# Nanobody substitutions at the surface of ferredoxin III

The target was bacterial ferredoxin III, a member of a family of iron–sulfur electron carriers. The binding site combined a cysteine- and glycine-rich loop, the adjoining helix and nearby strands and loops. The binder was a 120-residue nanobody.

Target sequence: MAALTFTTRDGSPWTPSYLDTIDPETCIGCGRCVKVCARDVIELKGINEDDEMCDPFDDDEEIVRKISTVANGGDCVGCGACATVCGTSAQSHVTVEAAA

Starting nanobody: QVQLQESGGGLVQAGGSLRLSCAASGSISDFNAMDWDRQAPGKQRELVATINFYGRTNYADSVKGRFTISRDNAKNTVYLQMNSLKPEDTAVYYCNAFKLGYHYHYSEYWGQGTQVTVSS

Here is the predicted structure of the unmutated complex.
């Protein structure tokens, strides 16, 4: 089985590795991956004192933690930028098999 | 605007300890994470330790078990306790604070760095 691979402008091989999951237990909610993603794949969420997800910027919520979530995974182009800024290894990335 | 100032660096013999402090000029309670990074001569800056607002921490493998990050929100200060120091820990250590706010506007601040030199 061979991963879907492309050629960069100067002929170097490039195999995209797509964001698959973000482990909410390992994620510290820093938001660096949200900031770096050019495709809006990742969304920051708050978790309130009732353990409900909420708007992380809502002053009326009693937010007790924040996490990053995969909101639009289908928009991911596999650039890897989110992995380079994640300090906790909370993210899982996968390659896609080339079509037969 | 927040200003970060590192202190506590210096010259220490291998096996010794240092405690770095990063004092903030304003409240750090809103920041998603605060980090210690280091840069040795000729090398790229690397993450050493991170702590989030809620106290969750993570460390680079090279320092795990020897370094401890902590914070004191009342003093707006983050600490790095460095034990069992090795010559390869010699670097300029930088404090960093990062916040992702409303409409994903971000704020990021870096200190000016403090030199740590570990002699053999």
């Amino acid at each position: 089985m061979a991963a879907l691979t492309f050629t960069t402008r100067d002929g170097s091989p490039w195999t995209p590795s797509y964001l698959d999951t973000i482990d909410p237990e390992t994620c510290i909610g820093c938001g660096r991956c949200v900031k770096v993603c050019a495709r809006d794949v990742i969304e920051l969420k708050g978790i309130n004192e009732d353990d409900e997800m909420c708007d992380p910027f809502d002053d009326d919520e009693e937010i007790v933690r924040k996490i990053s979530t995969v909101a639009n995974g289908g928009d991911c182009v596999g650039c890897g930028a989110c992995a380079t800024v994640c300090g906790t290894s909370a993210q899982s990335h996968v390659t896609v098999e080339a079509a037969a | 605007q927040v200003q970060l100032q590192e202190s506590g660096g210096g010259l220490v013999q291998a096996g010794g300890s240092l405690r770095l402090s990063c004092a903030a000029s304003g409240s750090i309670s809103d920041f998603n994470a605060m980090d210690w990074d280091r840069q040795a001569p000729g090398k790229q800056r690397e993450l050493v330790a991170t702590i989030n607002f809620y106290g969750r921490t993570n460390y680079a493998d090279s320092v795990k078990g020897r370094f401890t990050i902590s914070r004191d929100n009342a003093k707006n200060t983050v600490y790095l306790q460095m034990n069992s120091l090795k010559p390869e820990d010699t670097a300029v250590y930088y404090c960093n604070a990062f916040k992702l706010g409303y409409h994903y506007h971000y704020s990021e601040y870096w200190g000016q760095g403090t030199q740590v030199t570990v002699s053999s």

All structures and binding outcomes described here were computed rather than measured. Each candidate was compared with its parent, the best design at that point. Numbering is sequential along each chain, rather than by an antibody scheme, and all substitutions were in the nanobody.

## CDR3 and the target helix

The first candidate carried L100F, at a CDR3 leucine that lay against target G31 and V34. The substitution was computed to be unfavorable, and no reliable pose emerged. A rigid aromatic ring may have fitted this spot less well than the smaller leucine.

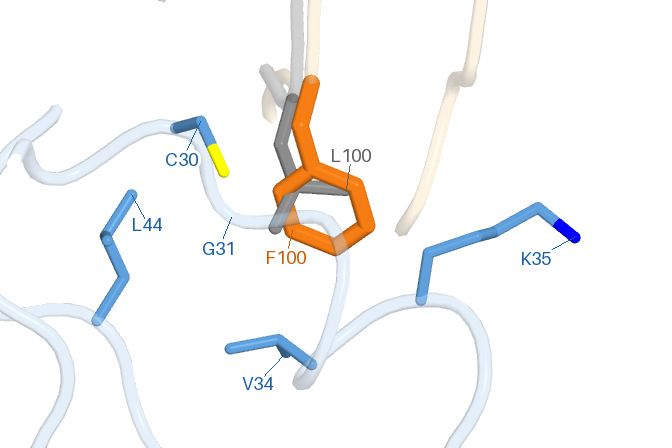
L100F beside target G31, V34 and L44, with the old side chain in gray, the new one in orange and target residues in blue. Throughout, dashed lines are the polar contacts of just the one model drawn; only those that persist from model to model count as bonds in the text.

F98Y and G101L were introduced together. F98 had rested on target C30, G31, R32 and K35, while G101 only grazed target F57. The pair was computed to be strongly unfavorable, leaving the binding mode uncertain. Either the added hydroxyl or the loss of a flexible glycine could have been responsible.

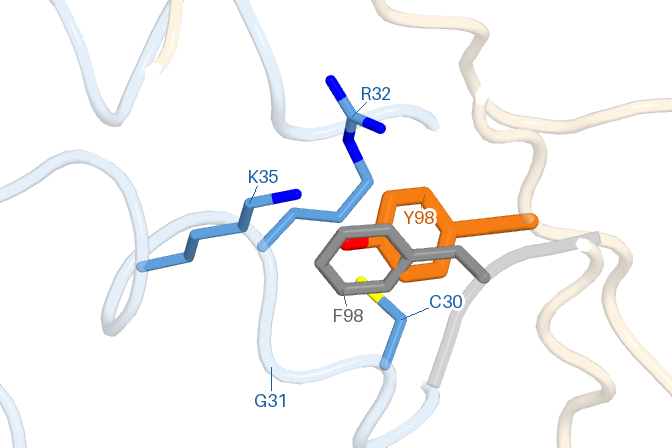
F98Y with target C30, G31, R32 and K35.

## CDR2 and the target strand

The next candidate combined Y54H, at a tyrosine contacting target V64 and R65, with Y102E, at a CDR3 tyrosine contacting target F57. The combination was computed to be favorable and became the parent. H54 packed on target V64 and hydrogen-bonded to its backbone, E102 stayed against F57, and nanobody F53 gained contacts with target R65 and K66. The smaller histidine may have let CDR2 settle onto the strand, although neither substitution was tested alone.

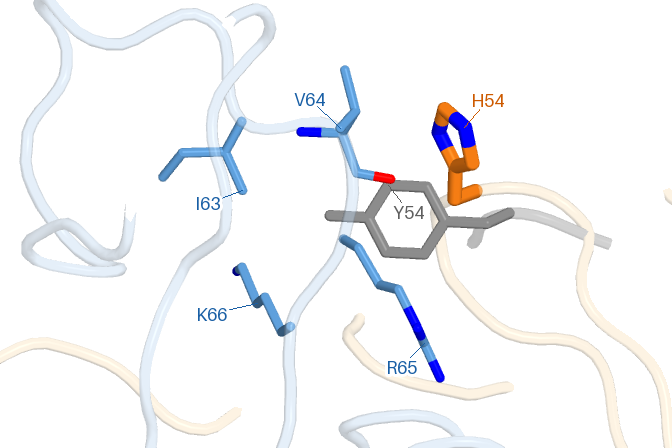
Y54H with target I63, V64, R65 and K66.

F53L then replaced the ring lying on target R65 and K66. This proved strongly unfavorable in the computation, and the nanobody could not be placed with confidence. A flat ring can cover the long aliphatic stems of arginine and lysine, which a branched leucine probably did less well.

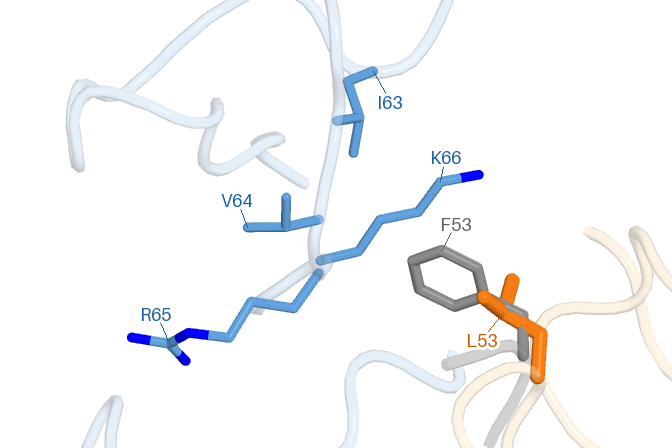
F53L with target I63, V64, R65 and K66.

## Around target C30

F98N put a small amide in place of the ring spanning target C30, G31, R32 and K35. The computed effect was highly unfavorable, with no dependable pose. Asparagine presumably lacked the broad nonpolar face needed to cover this stretch.

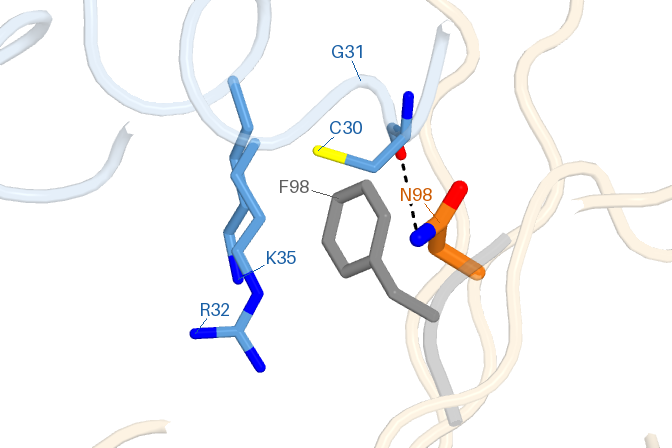
F98N with target C30, G31, R32 and K35.

In CDR1, A33V enlarged an alanine that touched target C30. This substitution was computed to be favorable and was carried forward. V33 kept that contact, while elsewhere F53 reached target I63, L100 reached target L44, and nanobody E108 formed a salt bridge with target R32. Two extra methyl groups may have filled spare room and seated the whole nanobody more closely.

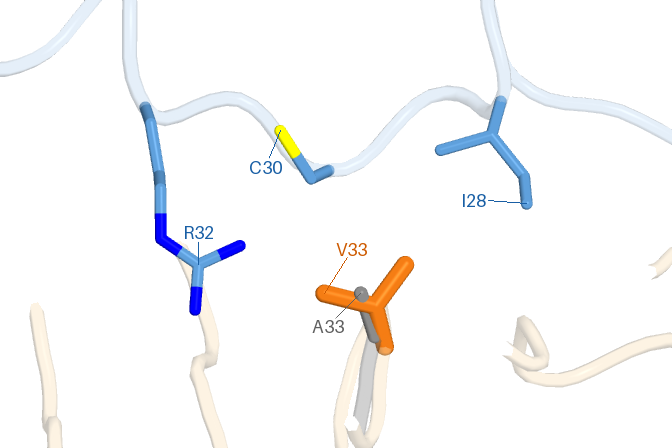
A33V with target I28, C30 and R32.

Another candidate paired F98P with L100D. In the parent, F98 covered target C30, G31, R32 and K35, and L100 touched target G31, V34 and L44. The pair was computed to be very unfavorable and gave no trustworthy pose. Proline removed the ring and constrained the backbone, while aspartate brought charge to a nonpolar patch; either could have disrupted the fit.

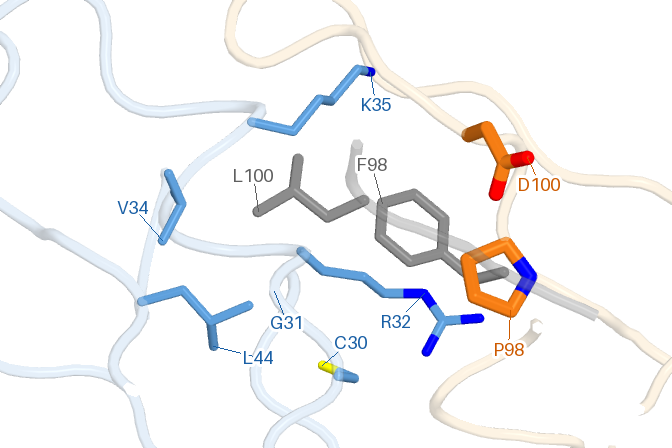
F98P and L100D, laid onto the parent's pose, with target C30, G31, R32, V34, K35 and L44.

## CDR2 around target I28 and T88

N58Y replaced an asparagine that contacted target T88. The computation found it favorable, and it entered the parent. Y58 also lay on T88. Nanobody R56 gained a salt bridge with target E25 and a contact with I28, whereas nanobody N52 lost its hydrogen bond to the I28 backbone. The benefit may therefore have come from a shift in CDR2 rather than from the ring itself.

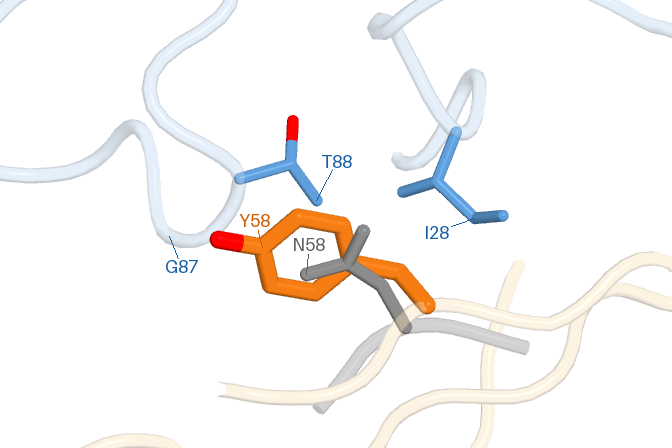
N58Y with target I28, G87 and T88.

T50G and F53M changed two contacts at once, those of T50 with target I28 and of F53 with target I63 through K66. Together they were computed to be strongly unfavorable. G50 made no persistent contact, M53 retained only K66, and the salt bridge from R56 to target E25 disappeared. Small gains at nanobody N52, H54 and Y58 apparently could not offset the lost packing, though the cost could not be assigned to either substitution.

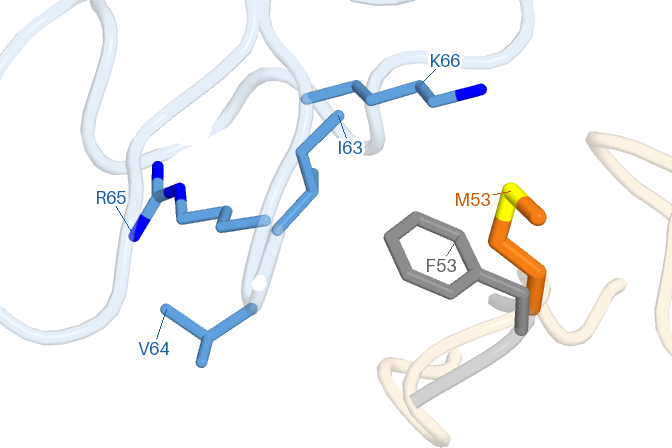
F53M with target I63, V64, R65 and K66.

## Charged and polar contacts

D35L exchanged the CDR1 aspartate that formed a salt bridge with target R32 for a leucine. The result was computed to be highly unfavorable, and no convincing pose remained. The likely cause was that the arginine lost a negatively charged partner.

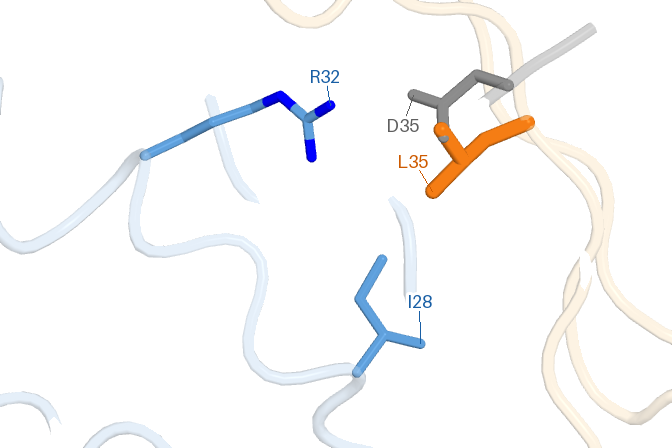
D35L with target I28 and R32.

N52E was combined with Y106N, at positions that touched target I28 and K35, respectively. This candidate was computed to be favorable, and both substitutions were retained. E52 and N106 kept the same partners. Nanobody Y104 regained the contact with target F57 and the hydrogen bond to the L44 backbone seen in the starting design, while R56 lost its salt bridge to target E25 and its packing on I28. Better seating of CDR3 was a possible explanation, but the individual contributions were unresolved.

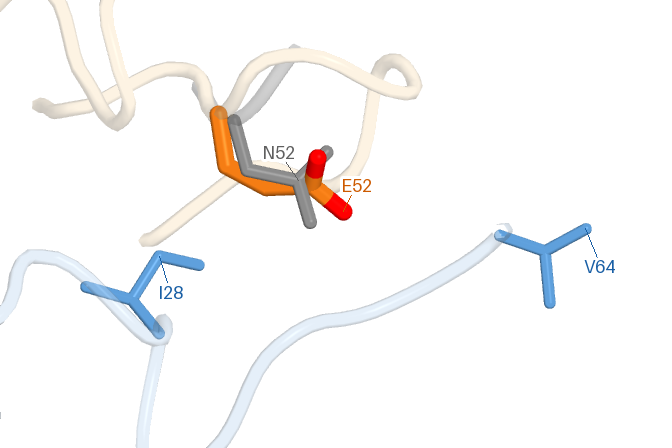
N52E with target I28 and V64.

D35T and Y58H altered the salt bridge with target R32 and the contact with target T88. Computation showed the pair to be strongly unfavorable. T35 hydrogen-bonded to R32, and H58 stayed on T88. New salt bridges joined nanobody D37 to target R32 and nanobody E52 to target R65, but nanobody N32 left target C30 for K66, and V33 lost a contact with target I28. CDR1 appeared to have slipped from its place on the target loop.

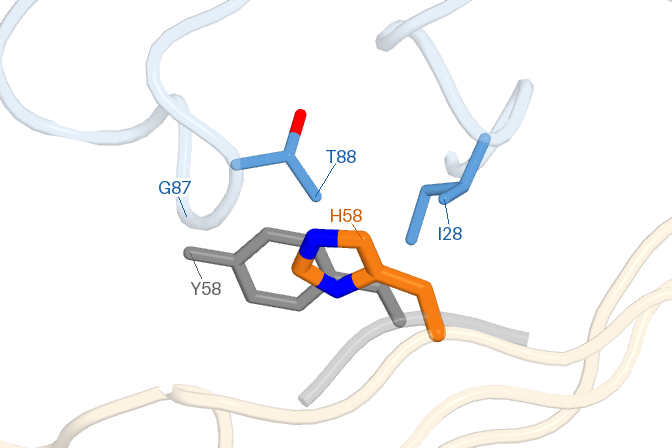
Y58H with target I28, G87 and T88.

E108D shortened the CDR3 glutamate that also paired with target R32. Its computed effect was essentially neutral, and the parent was kept. D108 lost the salt bridge and only brushed target K35. That bridge thus seemed dispensable, perhaps because nanobody D35 still supplied a countercharge.

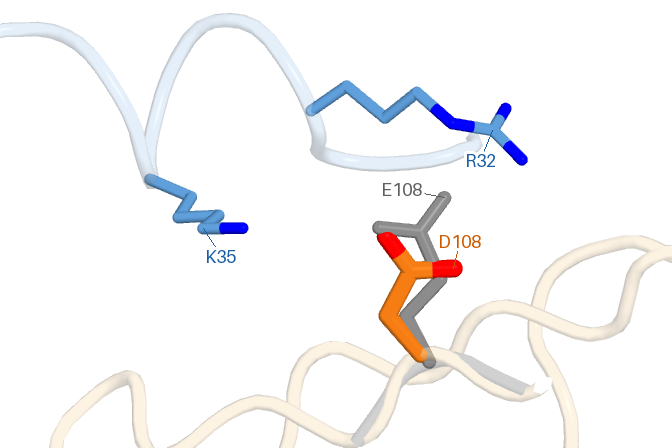
E108D with target R32 and K35.

## The CDR2 flank

Y58N restored the original asparagine at the position facing target T88. It was computed to make little difference, so Y58 stayed. N58 still contacted T88. The earlier advantage of tyrosine may have depended on the R56 contacts with target E25 and I28 that came with it and had since been lost.

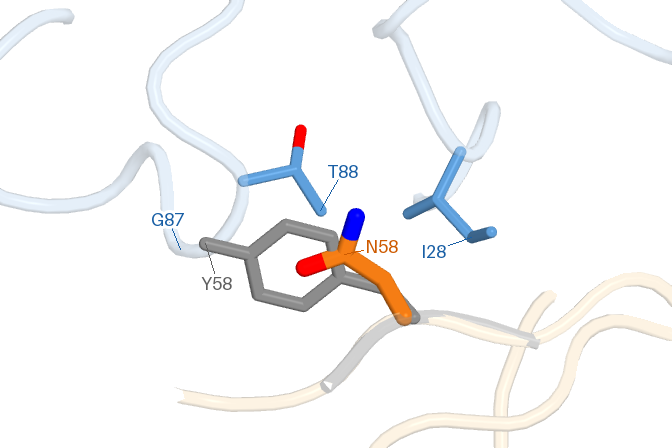
Y58N with target I28, G87 and T88.

F53Y and H54Y placed tyrosines where F53 had covered target I63 through K66 and H54 had touched target V64. The double substitution was computed to be unfavorable. Y54 took over the whole stretch, leaving Y53 without a stable contact. The two large rings may have competed for one surface, although either substitution alone might have caused the decline.

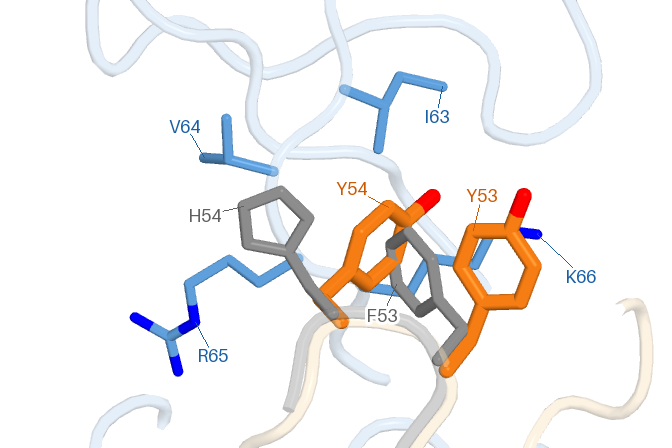
F53Y and H54Y with target I63, V64, R65 and K66.

R56W replaced an arginine that hydrogen-bonded to the target E25 backbone and lay against target R65, despite their like charges. This change was unfavorable by computation. W56 kept the R65 contact but lost the hydrogen bond, suggesting that the bond was worth more than relief from charge repulsion.

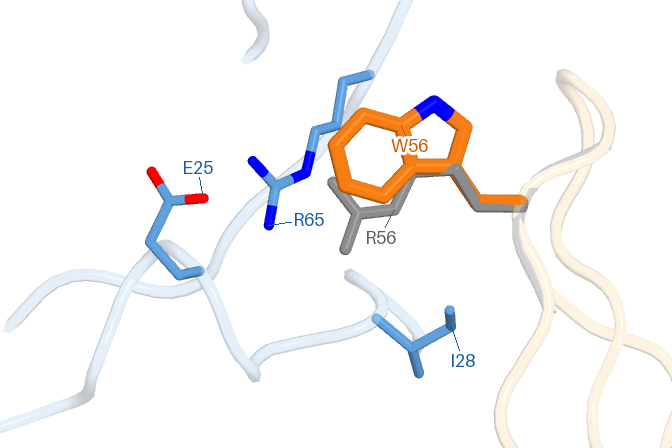
R56W with target E25, I28 and R65.

## Side chains facing target R32

F98M offered a flexible nonpolar side chain in place of the ring on target C30, G31, R32 and K35. It was computed to be strongly unfavorable. M98 reached only C30 and R32. Nanobody L100 moved from target G31 and V34 to F57 and K66, and nanobody N32 lost its packing on target C30 while hydrogen-bonding to K66. Hydrophobicity alone seemed insufficient; the shape of phenylalanine probably held the neighboring residues in register.

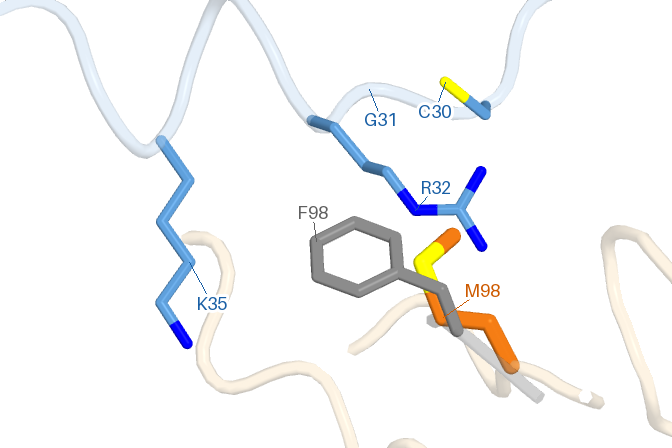
F98M with target C30, G31, R32 and K35.

D35T was also examined alone, replacing the aspartate paired with target R32. The computed outcome was very unfavorable. T35 again hydrogen-bonded to R32, and nanobody D37 again formed a salt bridge with it, but nanobody N32 and V33 lost contacts with target C30 and I28, respectively. New packing by Y58 on target I28 and F98 on target L44 did not compensate. This substitution was therefore enough to account for a large loss when combined with Y58H, and the exact placement of the negative charge appeared to matter.

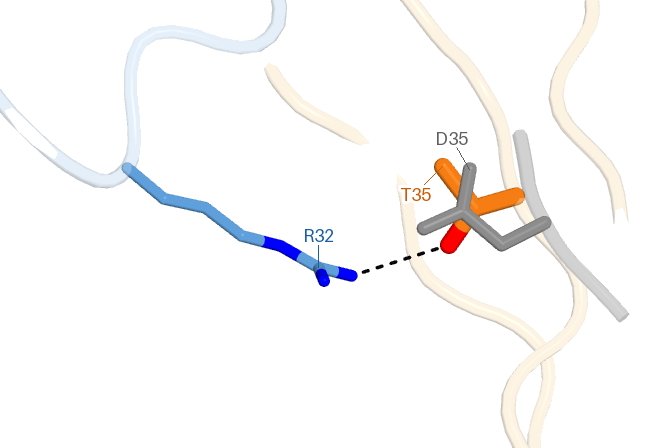
D35T with target R32.

## The resulting interface

The best design carried A33V, N52E, Y54H, N58Y, Y102E and Y106N. It was computed to be far more favorable than the starting nanobody, with a confidently predicted interface.

Final nanobody: QVQLQESGGGLVQAGGSLRLSCAASGSISDFNVMDWDRQAPGKQRELVATIEFHGRTYYADSVKGRFTISRDNAKNTVYLQMNSLKPEDTAVYYCNAFKLGEHYHNSEYWGQGTQVTVSS

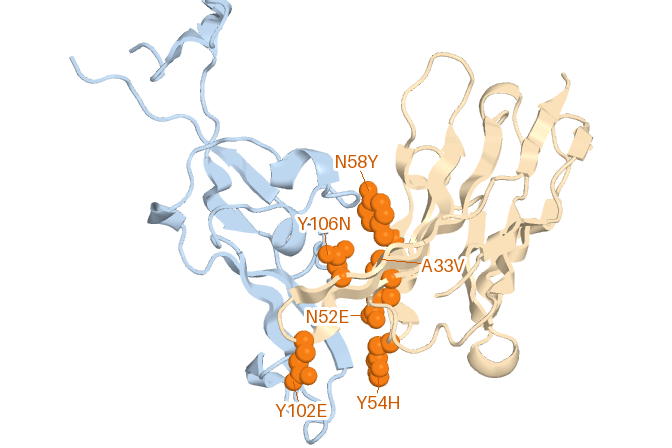
The final complex, with the target in pale blue, the nanobody in pale orange and side chains that differ from the start as orange spheres.

The predictions favored a binder built around three side chains: phenylalanine at 98 across target C30, G31, R32 and K35, aspartate at 35 paired with target R32, and phenylalanine at 53 along target I63 through K66. Every candidate that altered one of them fared worse. In support, they favored valine at 33 against target I28 and C30, leucine at 100 on the nonpolar patch around target V34, and arginine at 56 bonded to the target E25 backbone. Nanobody N32 and Y104 added backbone hydrogen bonds but were never varied.

Polar residues at nanobody positions 52, 54, 102 and 106 were favored in pairs, while 58 accepted tyrosine or asparagine and 108 accepted either acid. The predictions argued against neutralizing position 35, exchanging either key phenylalanine even for another nonpolar residue, and placing bulky rings at 56 or 100.